The starting design is an antibody Fv modelled against a DUF7344 domain-containing protein from Halobacteria.

Target: MVGTHELETVLDVCNHKHRRIVLATLADQEQPISINDLTNAIIKYNHHTPPTEAADETVTEVQISLHHLHLPKLAEAGFIRYDLERQVVESTPQLDREESDLSTILAMDSDLPTS

Starting design: VH: EVQLVESGGGLVQPGGSLRLSCAASGFRSFRAPMNWVRQAPGKGLEWVGEIARPLLRETTHYAESVKGRFTISRDDSKNSLYLQMNSLKTEDTAVYYCARGPPKFIPSYGQKRPSPPWGQGTTVTVSS VL: DIVMTQTPLSLSVTPGQPASISCKSSQSLVNDFGKTLLNWVLQKPGQSPQRLIYEASNRYSGVPDRFSGSGSGTDFTLKISRVEAEDVGVYYCMQSLSPTTFGQGTKLEIK

This is the structural model for those sequences.
């Protein structure tokens, strides 16, 4: 898996805003992040809502999509490891290696604030 | 194990310049906010500034007392943090610490975690 | 800037007795995620500062359980259930919600 396949893998994981938010959040962290905290990040940055004010239905929908769609896709691509028992996610060395490409792609997303 | 070591302090005249360094080991410093904090002789702690990369977008912020005179930078290849101090004043005399800041966005996981260390400090003396 | 006000500024305690330090912020320290970004820091004589408490009430690993933090919003308290000689130093509250600011410090001494 060299060259074009690595780029296409990066583009594929980044073709959904929830996954972009997960990757950007993990790039800021040095330790595992709970699935609950990732849910809150998506609510803030995708739904533009303070997580403390989010409707229960919205929280549940985001958590379901993380658990069944986005985290498995990111794990299969090698960017994360997640521990279902502890409900936490951590980055892999591959995320560090792809950080330059990720940073470039994420910079195109005007909805992601700098702070 | 996380370690931070400051260097570059010394004696300098008002109006002069110094560059402080902070070498980090045991963590990826570009992921957590990094801070400079100072302590004037016999006084309390004063925040100087931070460098962070929230969502992979680097930002810097400074205390009003140093804005325009101090610049924080980092070199990820050397895992090092720098404080460039220009137009120094006698009130800048202090011990300068670097410290890893807490994550502003992602909280802890409910487990206790090791206290991130502060460095040992480096002394800057600004006098005629 | 968020102003952090500590009381008392100095405290002299008989060994084995409790100590309590108050910290008040000029505005709420609760972020959009419901986290309270209040920390307690101890600087022992001749040493670098060390962190004791994060998010108002959580002890860092290695911090004795005689230290406890409490409070929410704008009013916070650090308690030491039984003061020991090693607890001497200056205690600071510190907020990390906006540009970091410190309280004035509370000097704890043994009498």
């Amino acid at each position: 898996m060299v060259g074009t396949h690595e780029l296409e893998t990066v583009l594929d994981v980044c073709n959904h805003k929830h996954r972009r938010i997960v990757l950007a959040t993990l790039a800021d962290q040095e330790q595992p992040i709970s699935i609950n905290d990732l849910t809150n990040a998506i609510i803030k940055y995708n739904h533009h809502t303070p997580p403390t004010e989010a409707a229960d239905e919205t929280v549940t929908e985001v958590q379901i999509s993380l658990h069944h769609l986005h985290l498995p896709k990111l794990a299969e691509a090698g960017f994360i490891r997640y521990d279902l028992e502890r409900q936490v996610v951590e980055s892999t060395p591959q995320l560090d290696r792809e950080e330059s490409d990720l940073s470039t792609i994420l910079a195109m997303d005007s909805d992601l604030p700098t702070s | 194990e996380v370690q931070l070591v400051e260097s570059g302090g010394g004696l300098v005249q008002p109006g002069g310049s110094l560059r402080l360094s902070c070498a980090a080991s045991g963590f990826r410093s570009f992921r957590a906010p990094m801070n400079w904090v100072r302590q004037a002789p016999g006084k309390g702690l004063e925040w100087v500034g931070e460098i962070a990369r929230p969502l992979l977008r680097e930002t810097t912020h400074y205390a009003e007392s140093v804005k325009g005179r101090f610049t924080i930078s980092r070199d990820d290849s050397k895992n090092s943090l720098y404080l460039q101090m220009n137009s120094l004043k006698t009130e800048d005399t202090a011990v300068y610490y670097c410290a890893r800041g807490p994550p502003k966005f992602i909280p802890s996981y409910g487990q206790k975690r090791p206290s991130p260390p502060w460095g040992q400090g480096t002394t800057v003396t600004v006098s005629s | 800037d968020i102003v952090m006000t500590q009381t008392p500024l100095s405290l002299s305690v008989t060994p084995g007795q409790p100590a309590s330090i108050s910290c008040k912020s000029s505005q709420s320290l609760v972020n959009d995620f419901g986290k309270t970004l209040l920390n307690w820091v101890l600087q022992k004589p001749g040493q670098s500062p060390q962190r004791l408490i994060y998010e108002a009430s959580n002890r860092y690993s290695g911090v004795p359980d005689r230290f406890s933090g409490s409070g929410s919003g704008t009013d916070f308290t650090l308690k030491i259930s039984r003061v020991e000689a090693e607890d001497v130093g200056v205690y600071y509250c510190m907020q990390s919600l906006s540009p970091t600011t410190f309280g004035q410090g509370t000097k704890l001494e043994i009498k």

All structures and outcomes here are computed predictions, plausible but untested by experiment. Numbering is sequential along each chain.

Heavy-chain Arg31, Arg53 and Arg100 form salt bridges with target Asp96, Glu99 and Glu30, respectively. Heavy-chain Leu55 and Leu56, in CDR-H2, rest against target helices around Ala24, Ala27 and Leu102, while Phe105 in CDR-H3 meets target Thr25 and Tyr45. Light-chain Asp32 and Phe33 both touch target Lys44.

Trial 1. Does the variant with heavy-chain p.Phe30Lys and p.Arg31Tyr hold the target more tightly?

Prediction: Seemingly not; its grip loosens greatly. In CDR-H1, Phe30 has no stable contact, but Arg31 bonds to target Asp96 and the Ala27 backbone. The variant cannot be placed reliably. Losing the arginine's charge may matter, though the two mutations cannot be separated.

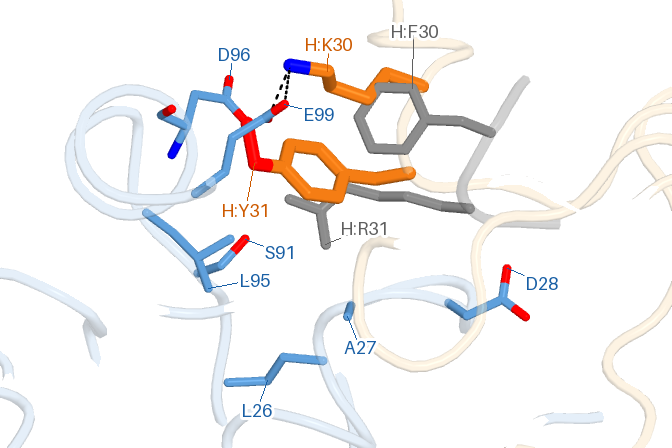
Heavy-chain p.Arg31Tyr and p.Phe30Lys, with old side chains gray, new ones orange, and target residues including Ala27, Asp96 and Glu99 blue. Dashes in these pictures mark polar contacts in a single prediction; the description keeps to bonds found in a majority of the models.

Trial 2. Would heavy-chain p.Leu55Phe with light-chain p.Phe33Met bind weaker than the best design so far, or stronger?

Prediction: Weaker, most likely. The larger ring at heavy-chain 55 keeps target Ala24 and adds Thr25, Tyr45 and Pro113, while the light-chain methionine loses target Pro51. Heavy-chain Phe105 also leaves target Tyr45, so the new ring may be displacing useful packing.

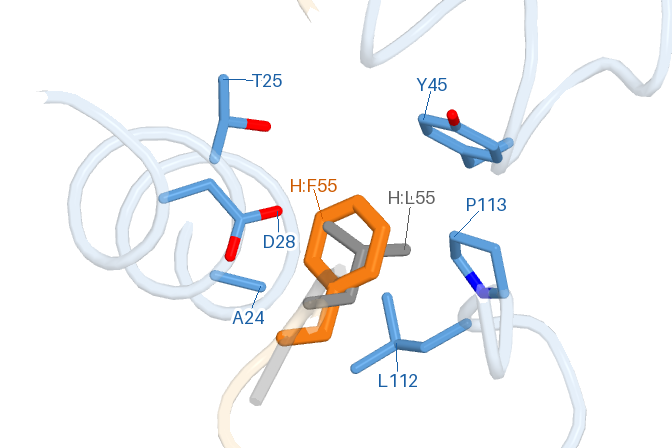
Heavy-chain p.Leu55Phe near target Ala24, Thr25, Tyr45 and Pro113.

Trial 3. Do heavy-chain p.Pro54Leu and p.Tyr109Glu compromise binding?

Prediction: No, they improve it, and both are carried forward. In CDR-H2, Pro54 lies against target Thr114 and Ser115, whereas leucine reaches target Tyr45. Heavy-chain Arg53 gains bonds to target Ala27 and Asp28, and heavy-chain Arg28 to Glu30, although heavy-chain Arg100 loses its salt bridge. Neither residue at heavy-chain 109 makes lasting contact. Leucine's nonpolar reach and freer backbone may seat the loop better, but its effect is not isolated.

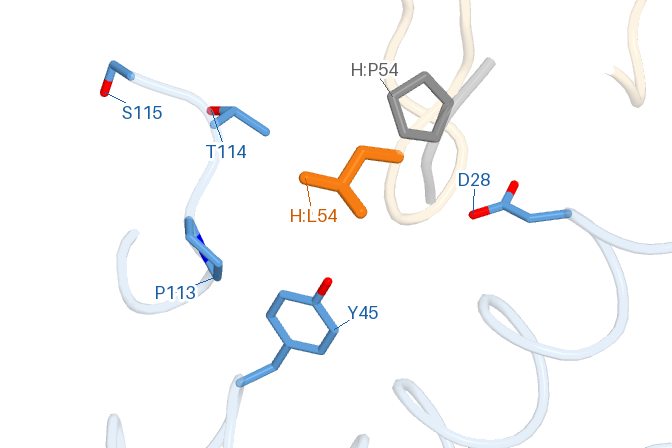
Heavy-chain p.Pro54Leu near target Tyr45, Thr114 and Ser115.

Trial 4. Will heavy-chain p.Leu54Arg and p.Leu55Ile let the binder engage the target more strongly?

Prediction: No, less strongly. Both leucines touch target Tyr45, and neither replacement does. The binder moves, with the arginine pairing with target Glu99 and the isoleucine meeting Ala27, Ser103 and Leu106. The new salt bridge apparently cannot make up for the original hydrophobic fit.

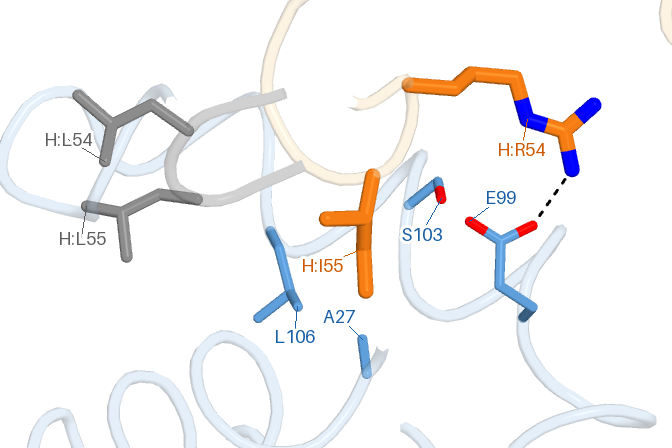
Heavy-chain p.Leu54Arg and p.Leu55Ile near target Ala27, Glu99 and Leu106, with the old binder overlaid on the new pose.

Trial 5. Assume heavy-chain p.Arg31Asp and p.Leu56Val are introduced. Is binding predicted to drop?

Prediction: Yes, sharply. Heavy-chain Arg31 pairs with target Asp96 and Glu99, and heavy-chain Leu56 nestles among target Ala24, Ala27, Leu102 and Leu106. No dependable arrangement emerges for the variant. Aspartate would plausibly repel the acids, and valine may be too short for the nonpolar patch.

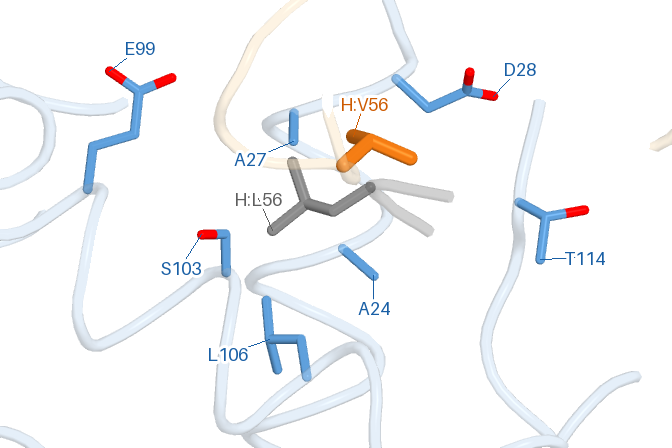
Heavy-chain p.Leu56Val near target Ala24, Ala27 and Leu106.

Trial 6. With heavy-chain p.Ile106Val and p.Gln111Gly, is binding tightened or loosened?

Prediction: Tightened, by the look of it, and both mutations are kept. Neither CDR-H3 position holds a lasting contact beforehand, and afterwards only the valine grazes target Asp37. Nearby, heavy-chain Pro103 gains packing with target Gln31, and heavy-chain Phe105 a backbone hydrogen bond to target Gln29. Smaller side chains may help indirectly by letting the loop settle.

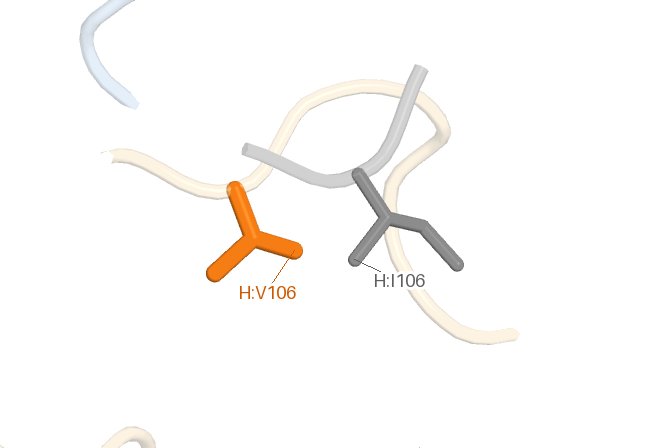
Heavy-chain p.Ile106Val, with no target residue near enough to draw.

Trial 7. Does the variant with heavy-chain p.Arg53Ser and p.Pro114Leu hold the target more tightly?

Prediction: Seemingly not; its grip is far looser. Heavy-chain Arg53 bridges target Asp28 and Glu99 and bonds to the Ala27 backbone. Short, neutral serine does none of this, and the binder shifts. Heavy-chain 114 has no stable contact either way, making the arginine the likelier loss, though removing proline could reshape CDR-H3.

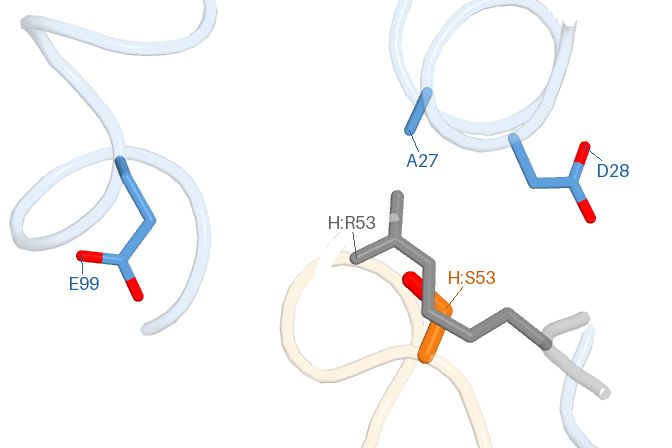
Heavy-chain p.Arg53Ser near target Ala27, Asp28 and Glu99.

Trial 8. Would heavy-chain p.Leu55Ile with p.Phe105Ile bind weaker than the best design so far, or stronger?

Prediction: Weaker, most likely. The binder repositions, and heavy-chain 55 trades target Ala24, Tyr45 and Pro113 for Leu106 and Ala107. Heavy-chain 105 leaves target Ile33 and Asp37 for the vacated patch, while heavy-chain Arg53 loses its salt bridge to target Asp28. Both replacements are hydrophobic, which suggests that shape matters too.

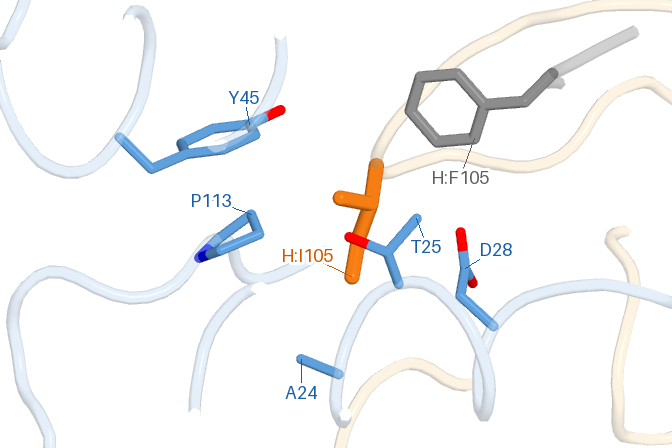
Heavy-chain p.Phe105Ile near target Ala24, Asp28 and Tyr45, with the old binder overlaid on the new pose.

Trial 9. Do heavy-chain p.Leu55Lys and p.Leu56Val compromise binding?

Prediction: Yes, severely. The leucines cover a nonpolar surface including target Ala24, Leu106 and Leu112, and their backbones bond to target Asp28. In the altered pose, lysine touches only target Thr114 and valine only Ala107. Adding charge and shortening a side chain probably unseat this anchor.

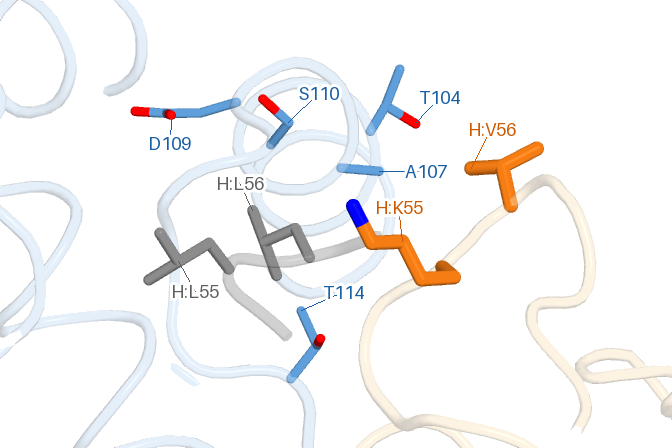
Heavy-chain p.Leu55Lys and p.Leu56Val near target Ala107 and Thr114, with the old binder overlaid on the new pose.

Trial 10. Will heavy-chain p.Arg31Gln and p.Leu56Glu let the binder engage the target more strongly?

Prediction: No, much less strongly. Glutamine hydrogen-bonds to target Glu99 but cannot reproduce arginine's salt bridges. As the binder moves, glutamate abandons leucine's patch for target Ser115, perhaps because burying a charge there is costly.

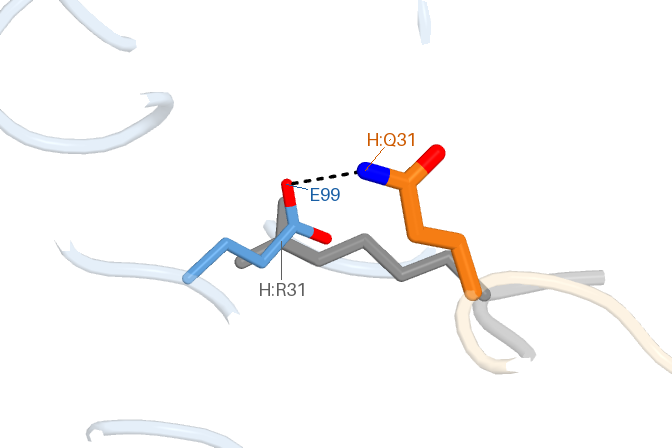
Heavy-chain p.Arg31Gln near target Glu99, with the old binder overlaid on the new pose.

Trial 11. Assume heavy-chain p.Arg28Thr and p.Phe105Ile are introduced. Is binding predicted to drop?

Prediction: Yes, it is expected to drop. In CDR-H1, threonine gives up arginine's salt bridges to target Glu30 and Asp96. Isoleucine keeps target Thr25 and reaches Tyr45, but lacks phenylalanine's contacts with Ile33 and Asp37. Either loss could contribute.

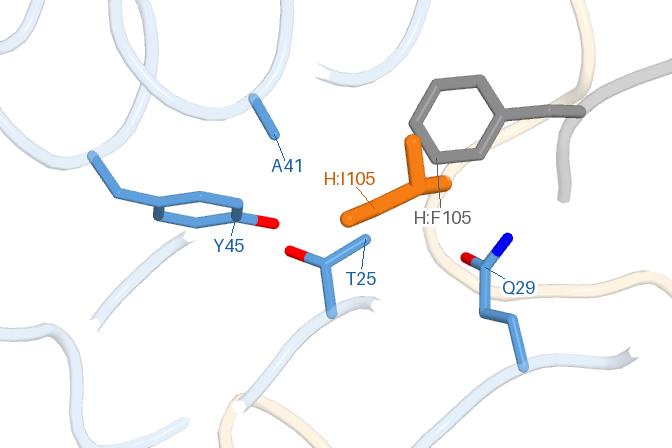
Heavy-chain p.Phe105Ile near target Thr25, Gln29 and Tyr45, with the old binder overlaid on the new pose.

Trial 12. With heavy-chain p.Leu56Tyr and p.Thr59Asn, is binding tightened or loosened?

Prediction: Greatly loosened, by the look of it. Tyrosine loses leucine's contacts with target Ala24, Ala27, Asp28 and Leu102, reaching Ala107, Leu112 and Pro113 instead. Heavy-chain 59 touches target Ser115 either way, so the likelier problem is a ring too bulky for leucine's site.

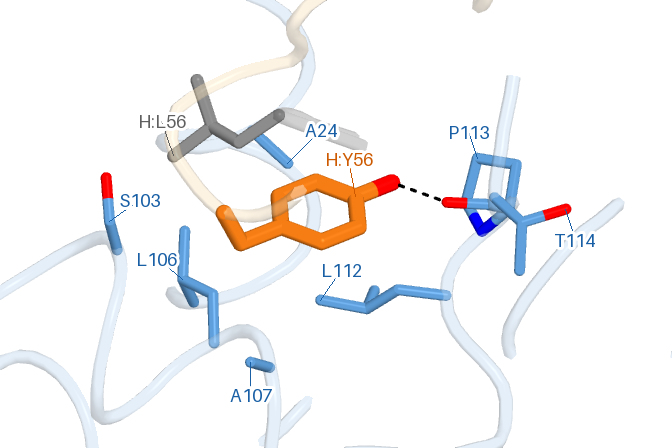
Heavy-chain p.Leu56Tyr near target Ala24, Leu106, Leu112 and Pro113.

Trial 13. Does the variant with heavy-chain p.Arg57Ile and p.Arg113Ser hold the target more tightly?

Prediction: Seemingly not; its grip loosens. Heavy-chain Arg57 hydrogen-bonds to the target backbone at Leu106 and Pro113, which isoleucine's side chain cannot do. Heavy-chain 113 makes no lasting contact before or after this mutation, so the missing bonds are the more plausible cause.

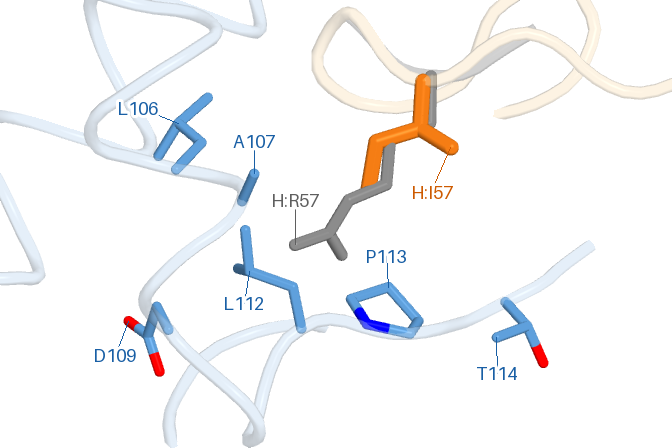
Heavy-chain p.Arg57Ile near target Leu106, Pro113 and Thr114.

Trial 14. Would heavy-chain p.Leu55Val with light-chain p.Asp32Lys bind weaker than the best design so far, or stronger?

Prediction: Far weaker, most likely. Light-chain Asp32 pairs with target Lys44, so lysine could turn attraction into repulsion. Valine may also fall short of leucine's reach to target Tyr45 and Leu112. Both explanations are tentative because the variant's placement is uncertain.

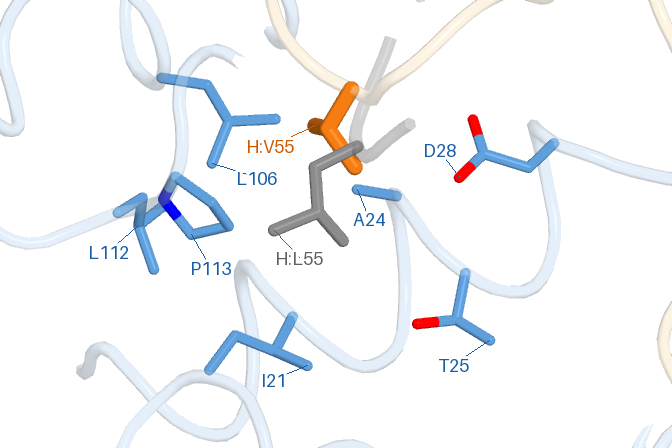
Heavy-chain p.Leu55Val near target Ala24, Leu112 and Pro113, with the variant overlaid on the earlier design's pose.

The best design overall comes from trial 6 and carries heavy-chain p.Pro54Leu, p.Ile106Val, p.Tyr109Glu and p.Gln111Gly. It is predicted to bind far better than the starting design, with a confidently modelled interface.

Final design: VH: EVQLVESGGGLVQPGGSLRLSCAASGFRSFRAPMNWVRQAPGKGLEWVGEIARLLLRETTHYAESVKGRFTISRDDSKNSLYLQMNSLKTEDTAVYYCARGPPKFVPSEGGKRPSPPWGQGTTVTVSS VL: DIVMTQTPLSLSVTPGQPASISCKSSQSLVNDFGKTLLNWVLQKPGQSPQRLIYEASNRYSGVPDRFSGSGSGTDFTLKISRVEAEDVGVYYCMQSLSPTTFGQGTKLEIK

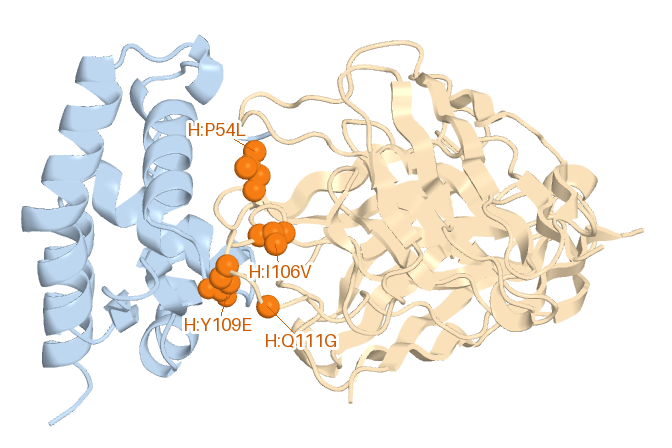
The final complex, with the target pale blue, the binder pale orange and side chains that differ from the start as orange spheres.

For this target, the predictions favor a hydrophobic CDR-H2 anchor flanked by positive charge. Heavy-chain Leu54, Leu55 and Leu56 cover the target surface around Ala24, Tyr45, Leu106 and Pro113. Arginines at heavy-chain 28, 31 and 53 complement target Asp28, Glu30, Asp96 and Glu99, while heavy-chain Arg57 bonds to the target backbone. An aromatic ring at heavy-chain 105, with smaller residues at 106 and 111, appears to suit CDR-H3. Acidic Asp32 and aromatic Phe33 on the light chain engage target Lys44.

The predictions disfavor removing those arginines, reversing the charge at light-chain 32, or replacing heavy-chain Leu55 and Leu56 with charged, aromatic or beta-branched residues. Because every trial pairs two mutations, these preferences for individual positions remain inferences.